Fitting an antibody to the helical face of a trigger factor domain

At the centre of our site stood a glutamine, projecting from a helix with charged residues on one side and a hydrophobic patch on the other. It belonged to a trigger factor C-terminal domain-containing protein from the Parcubacteria group. Nothing was tested at the bench, so every structure and every effect on binding here is a model's prediction.

The target sequence was: MEDVIATYVAELLTKAGIDALPEEFKKDYLQKLRAEVEQRLGIMALGELDEDGLKKFEQIMRENETPDQKMLLEFFNKEIPDFEAKVKKTLAQFSEEFLSSAAKLMDLKKAE

The starting antibody Fv was: VH: QVQLVQSGAEVKKPGASVKVSCKASGYTFTDYYIQWVRQAPGQGLEWMGEINPEFGSTEYTENFKDRVTMTRDTSTSTVYMELSSLRSEDTAVYYCARDLKKSIFFLALGVWGQGTLVTVSS VL: DIQMTQSPSSLSASVGDRVTITCGASENIYRYLNWYQQKPGKAPKLLIYGASILKDGVPSRFSGSGSGTDFTLTISSLQPEDFATYYCQNNLNFGLTFGQGTKVEIK

This is the structural model for those sequences.
Amino acid sequence: MEDVIATYVAELLTKAGIDALPEEFKKDYLQKLRAEVEQRLGIMALGELDEDGLKKFEQIMRENETPDQKMLLEFFNKEIPDFEAKVKKTLAQFSEEFLSSAAKLMDLKKAE
Amino acid sequence: QVQLVQSGAEVKKPGASVKVSCKASGYTFTDYYIQWVRQAPGQGLEWMGEINPEFGSTEYTENFKDRVTMTRDTSTSTVYMELSSLRSEDTAVYYCARDLKKSIFFLALGVWGQGTLVTVSS
Amino acid sequence: DIQMTQSPSSLSASVGDRVTITCGASENIYRYLNWYQQKPGKAPKLLIYGASILKDGVPSRFSGSGSGTDFTLTISSLQPEDFATYYCQNNLNFGLTFGQGTKVEIK
Repeated sequence: MEDVIATYVAELLTKAGIDALPEEFKKDYLQKLRAEVEQRLGIMALGELDEDGLKKFEQIMRENETPDQKMLLEFFNKEIPDFEAKVKKTLAQFSEEFLSSAAKLMDLKKAE
Repeated sequence: QVQLVQSGAEVKKPGASVKVSCKASGYTFTDYYIQWVRQAPGQGLEWMGEINPEFGSTEYTENFKDRVTMTRDTSTSTVYMELSSLRSEDTAVYYCARDLKKSIFFLALGVWGQGTLVTVSS
Repeated sequence: DIQMTQSPSSLSASVGDRVTITCGASENIYRYLNWYQQKPGKAPKLLIYGASILKDGVPSRFSGSGSGTDFTLTISSLQPEDFATYYCQNNLNFGLTFGQGTKVEIK
């Protein structure tokens, strides 16, 4: 049940003030936001792998129908220099973009 | 075994509506979005939209948003796609599809229904 | 919307031939490209995702390459069961757009 991305996304929604939504809509929105974060991390990670690392990644994906998060994190840590720092930078950039967009929505609702 | 089974072929007149069903089995129905894709005779694939079966929330492409409604019934693990104000150019095979869920990186439509032919003729 | 353009629209080839199909995206989609195979009267079947990752059960004669805007599907030695139409699909965020298809016919 421990899921670093799920924790990050939940905290981000709290910072944006969106956690007051009905539980059903909040959970659906979490799923979509998680997918965007995962794609952003995927773009970074696959872009940082060299040719040999990419071939290893492709093999892992072919051999594992549902590779778990720990397996992939260990792989990227091994194959990508300064991977943890690059994750942190990517998430910081995503947070800034998301919170800016959320702030605009909150300003619009205040106009009532 | 993961499977999507669709309702049978339909013949409709212009202006009518059609409702296609897609029954899921072999997995937890509410864990995956269902995509709808159509293919006119001799043509390519056109994505129409998606539904989240857990909450019933939907997204439609601009081309279909005014005419399509996607719903689901969690008790029967079934999604529905209804297309209204049918035209002859809506004649196509309609597919439901589910992703592979490779958890971190990619939406890839790994499971497809068998397709439902909808023919619109006067 | 991101537009996907396949080339060629059709080709004729013999069993054993090497076949190459290309797919161009109107903007950078990184590696978020899928390849599907479709035989007449059948639903599409996923072959490759993430530009180059073979789906389970897909023969190793299929391979994908590319990133950014230019992608390639290769069949190293065409087999009788490979005569089909092939589609690429953008999978970056929204707008799951397909290429127009490439029909591979037996010569």

H: and L: mark the antibody's heavy and light chains, each numbered sequentially, and residues without a prefix belong to the target. That glutamine was Q39, which hydrogen bonded to the backbone of CDR-L3. CDR-H2 met D28 and Q31, CDR-H3 reached the hydrophobic patch around F57, and CDR-L2 lay along E58, M61 and R62. Each variant was built on the best design so far, which we will call the parent.

We begin with L:R31→Q + L:L92→R, which was computed to be strongly unfavorable. In the parent, L:R31 lay against L46 and L54 and formed a salt bridge with E58, while L:L92 rested on Q39. The variant could not be placed reliably on the target. Losing the charge pair or crowding Q39 with arginine could each have been responsible.

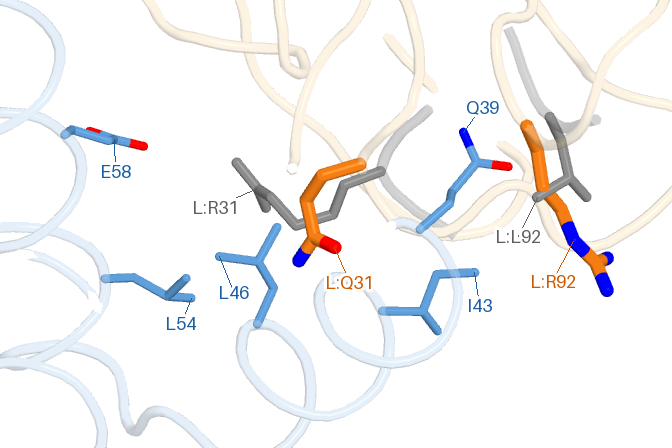
L:R31→Q + L:L92→R near Q39, I43, L46, L54 and E58, with old side chains gray, new ones orange and target residues blue. Throughout, dashed lines are the polar contacts of just the one model drawn; the text follows the consensus of the predictions, so the two can differ.

H:S103→G + L:S52→K underperformed badly in silico. H:S103, in CDR-H3, had only grazed E38, and L:S52, in CDR-L2, had hydrogen bonded to E58. No dependable binding mode emerged. Glycine can loosen a loop and lysine needs much more room than serine, but this pair could not separate those effects.

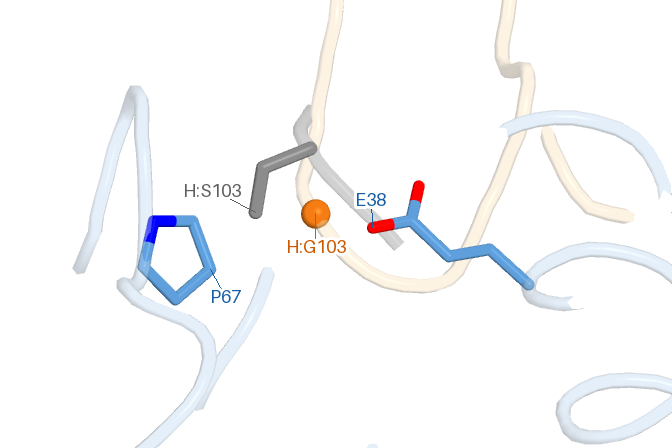
H:S103→G beside E38 and P67.

H:F55→I was expected to reduce affinity. The CDR-H2 phenylalanine had spread across E24, K27 and D28, whereas isoleucine reached only D28. Elsewhere, H:F105 gained L72 and L:I53 lost F57. A flat ring probably covered this stretch of helix better than a short, branched side chain could.

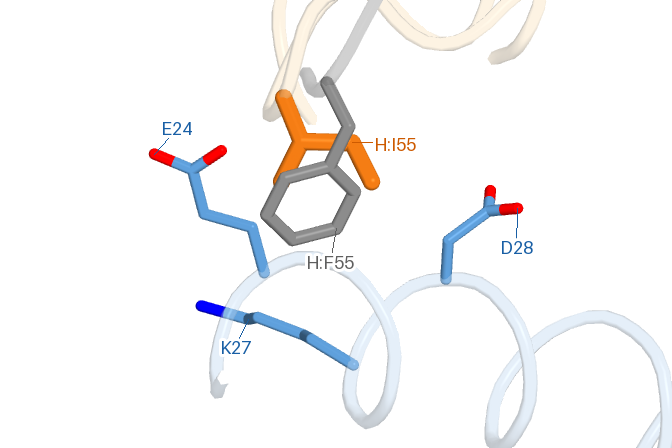
H:F55→I against E24, K27 and D28.

Taken alone, L:S52→K was predicted to destabilize the complex. Lysine beside glutamate might suggest a salt bridge, but it merely leaned on E58, and the serine's hydrogen bond was gone. CDR-H3 picked up contacts, while L:R31 lost L46, L:I53 lost F57 and H:Y33 lost its bond to D28. The setback was milder than with H:S103→G included, suggesting that the glycine had added to that earlier loss.

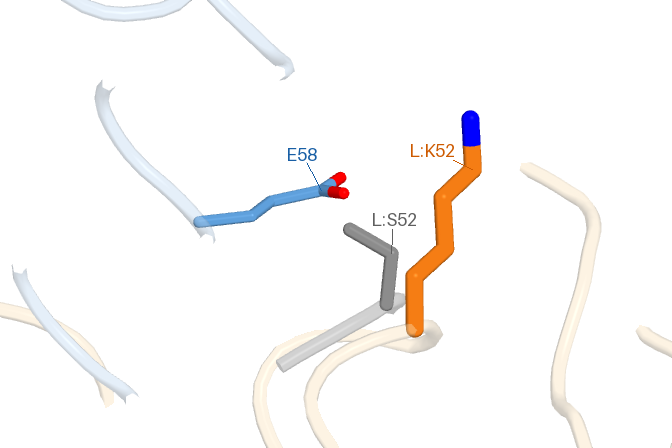
L:S52→K next to E58.

The heavy-chain pair H:Y33→F + H:N52→H was computed to be unfavorable. H:Y33, in CDR-H1, had hydrogen bonded to D28 and rested on K32, but phenylalanine held no lasting contact. H:N52 had bonded to both D28 and Q31, while histidine only pressed against Q31. With H:F55 also slipping off D28, that aspartate had lost much of its support.

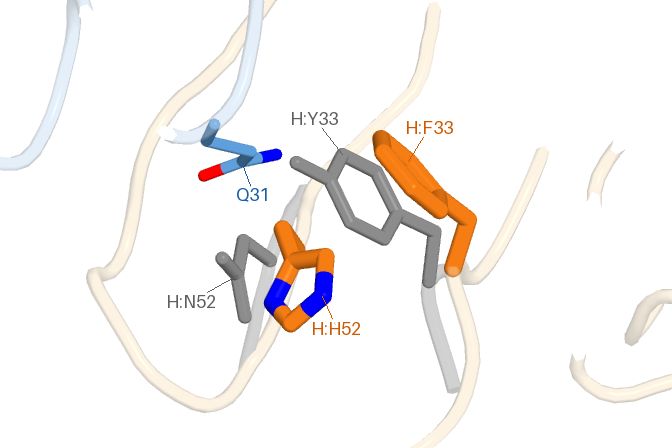
H:Y33→F + H:N52→H near Q31, with the old binder laid onto the new pose.

By itself, H:Y33→F left predicted affinity essentially unchanged. The ring gave up D28 and K32 and just brushed Q31, so the tyrosine's hydrogen bond appeared dispensable. That pointed to the histidine as the likelier problem in the preceding pair, perhaps because asparagine's compact amide could serve D28 and Q31 at once. We kept the parent.

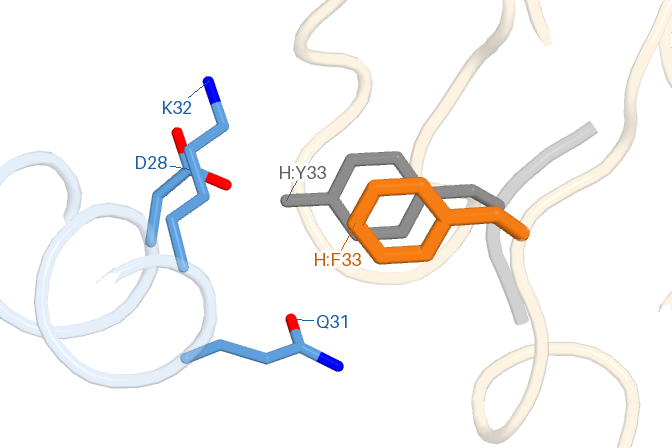
H:Y33→F among D28, Q31 and K32.

With H:K102→Y + L:Y32→D, affinity was expected to fall sharply. H:K102 had bonded to the backbone of M61 and N64 and lain against M61 and E65. L:Y32 had covered Q39 and I43 and bonded to the Q39 backbone. The variant found no convincing pose, plausibly because it removed an amine suited to backbone carbonyls and also put a short acid beside hydrophobic I43.

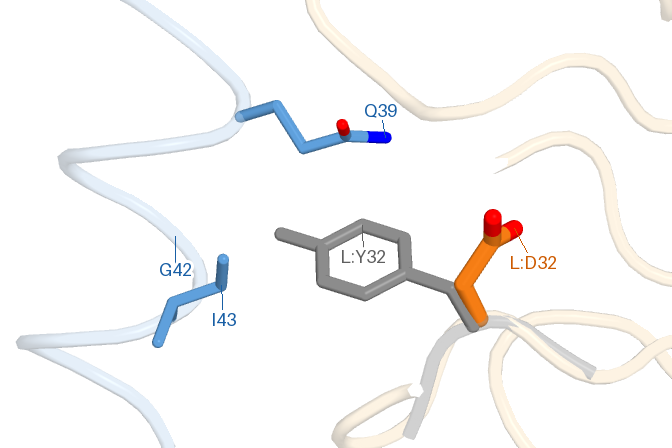
L:Y32→D near Q39, G42 and I43, with the variant laid onto the earlier design's pose.

H:F55→Y underperformed the parent in silico. Tyrosine covered E24, K27 and D28 just as phenylalanine had, and H:F105 gained L72, so the contacts did not explain the loss. Evidently an aromatic ring alone was not enough here.

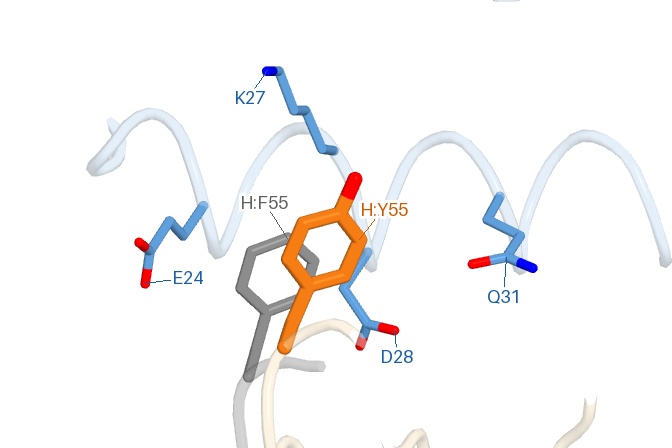
H:F55→Y alongside E24, K27, D28 and Q31.

L:Y30→L + L:S52→G was predicted to destabilize the complex severely. The CDR-L1 tyrosine had rested on I43, and the serine had bonded to E58. Leucine offers a smaller surface and glycine has no hydroxyl, but without a trustworthy pose neither could be singled out.

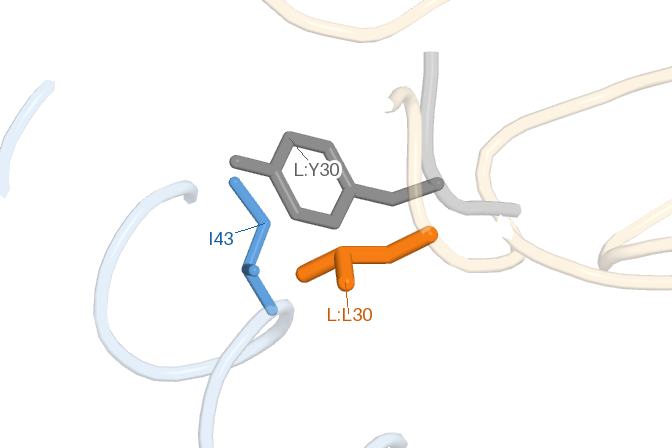
L:Y30→L beside I43.

Next came H:Y33→W + L:D56→K, which was computed to be favorable. Tryptophan traded the contacts with D28 and K32 for a light touch on Q31 and A35. L:D56 had made no persistent contact, and the lysine just reached R62. L:N91 lost its backbone bond to Q39. These contacts hardly explained the gain, though a broader ring or a more positive charge near E58 and E65 might have helped. Both changes passed into the new parent.

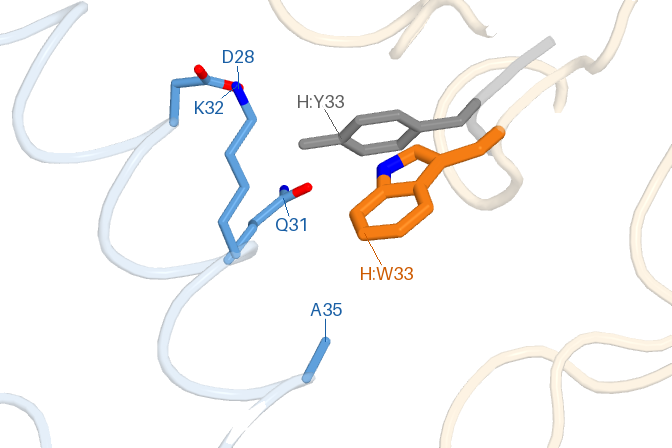
H:Y33→W near D28, Q31, K32 and A35.

H:S103→V was expected to enhance affinity. Where serine had skimmed E38, valine settled against L72. The L:N91 backbone bond to Q39 returned, and L:F94 gained E36 and Q39. As this was a single change, the credit was valine's, probably for giving the target leucine a nonpolar partner and steadying the loop. It was carried forward.

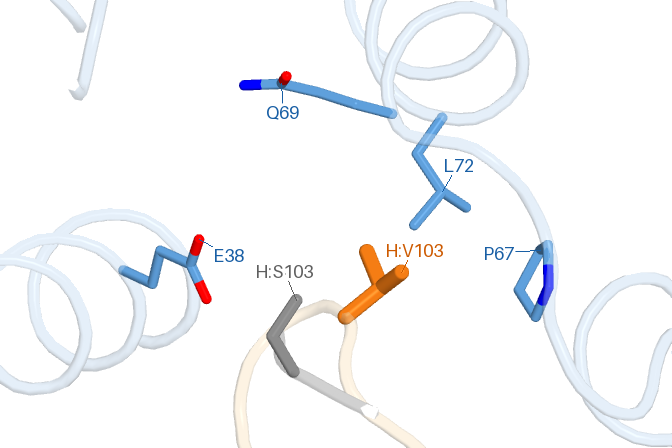
H:S103→V among E38, P67, Q69 and L72.

For L:I53→Y + L:N91→Y, the computed effect was very unfavorable. L:I53 had nestled among F57, E58 and M61, and L:N91 had bonded to Q39 through its backbone. No reliable pose was found. Either tyrosine may have been too bulky for a closely fitted position.

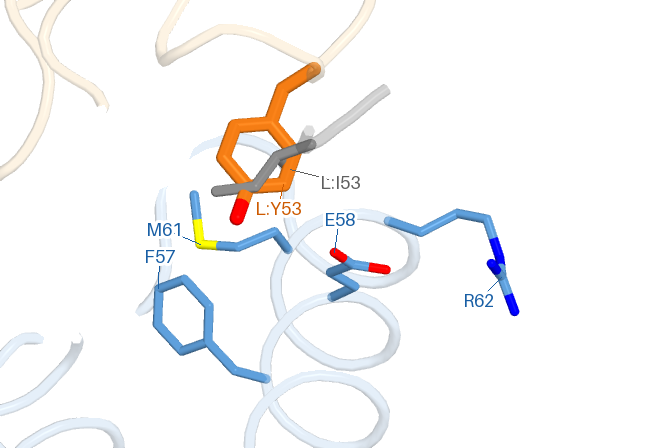
L:I53→Y facing F57, E58, M61 and R62.

H:I104→M + L:Y32→F was predicted to destabilize the complex. In this parent H:I104 lay against F57 and F76, and methionine left both for L72. Phenylalanine still covered Q39 and I43 but, lacking the hydroxyl, lost the bond to the Q39 backbone. L:L92 gained Q39, while L:F94 lost A35 and E36 and L:V58 lost its bond to R62. Either change could have accounted for the decline.

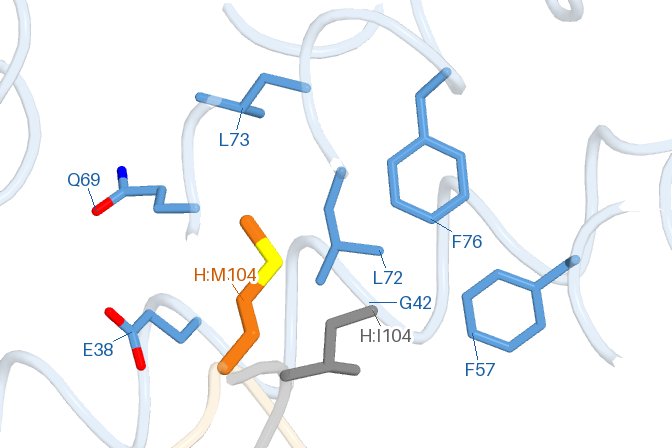
H:I104→M among E38, G42, F57, Q69, L72, L73 and F76.

H:I104→L + L:N91→T outperformed the parent in silico. Leucine gave up F76 but kept F57, and its backbone formed a hydrogen bond with E38. Threonine preserved the backbone bond to Q39, and neighbouring H:F105 added its own backbone bond to Q39 and a contact with E38. The pair seemed to seat CDR-H3 more closely on the helix, though neither change was tested alone. Both were kept.

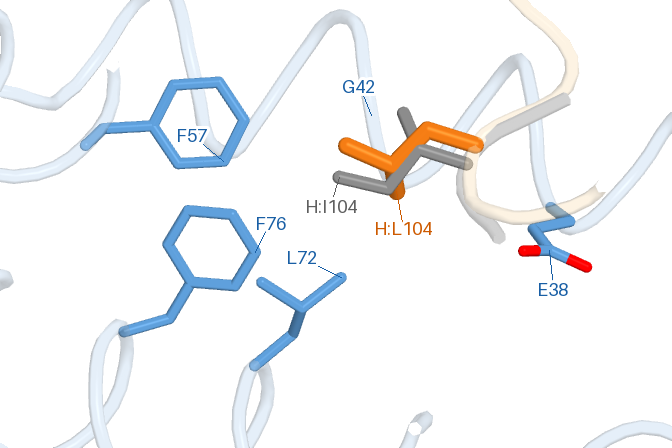
H:I104→L among E38, G42, F57, L72 and F76.

L:S52→F + L:K55→R was computed to be about neutral. Phenylalanine exchanged the hydrogen bond to E58 for packing against L54 and E58. L:K55 had held no stable contact, and arginine only brushed R62. Elsewhere, H:L104 gained G42, L:L54 bonded to R62 through its backbone, and H:K101 lost P67. New packing may have offset the missing serine bond, and the parent stayed.

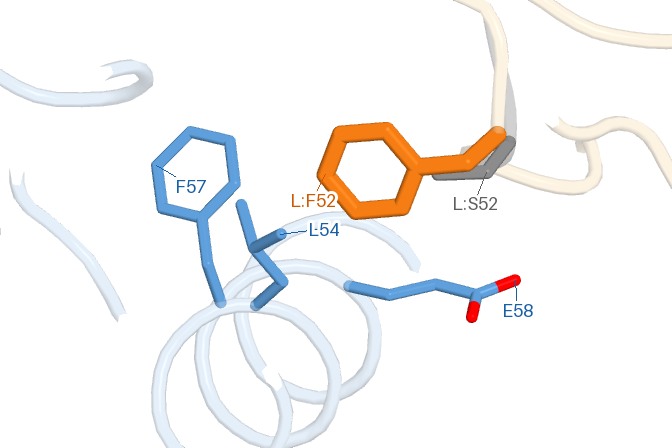
L:S52→F beside L54, F57 and E58.

The best design therefore carried H:Y33→W + H:S103→V + H:I104→L + L:D56→K + L:N91→T. It far outperformed the start in silico, with a confidently modelled interface.

Its sequence was: VH: QVQLVQSGAEVKKPGASVKVSCKASGYTFTDYWIQWVRQAPGQGLEWMGEINPEFGSTEYTENFKDRVTMTRDTSTSTVYMELSSLRSEDTAVYYCARDLKKVLFFLALGVWGQGTLVTVSS VL: DIQMTQSPSSLSASVGDRVTITCGASENIYRYLNWYQQKPGKAPKLLIYGASILKKGVPSRFSGSGSGTDFTLTISSLQPEDFATYYCQNTLNFGLTFGQGTKVEIK

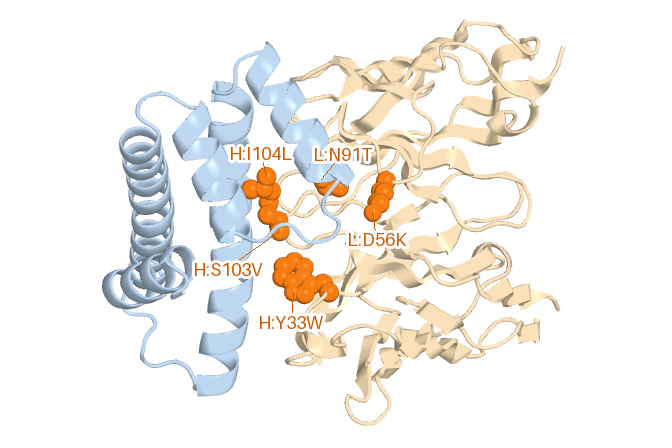
The whole final complex, with the target pale blue, the binder pale orange and side chains that differ from the start as orange spheres.

So what did this target want? The predictions favored backbone hydrogen bonds to the central helix, from L:T91, L:N93 and H:F105 to Q39, and from H:L104 to E38. Beside these they favored nonpolar side chains: H:V103 on P67 and L72, H:L104, H:F106 and L:I53 around F57, and the tyrosines L:Y30 and L:Y32 over I43. At one end, the best design kept the small amide of H:N52 for D28 and Q31, phenylalanine at H:55 and a broad ring at H:33 over K32 and A35. At the other, it placed H:K101 by the backbone of M61, N64 and E65, and L:K56 against E65.

The predictions argued most directly against isoleucine or tyrosine at H:55 and lysine at L:52, and by inference against histidine at H:52. From paired changes only, they also cautioned against glycine at H:103, tyrosines at L:53 and L:91, and stripping CDR-L1 of its tyrosines or arginine.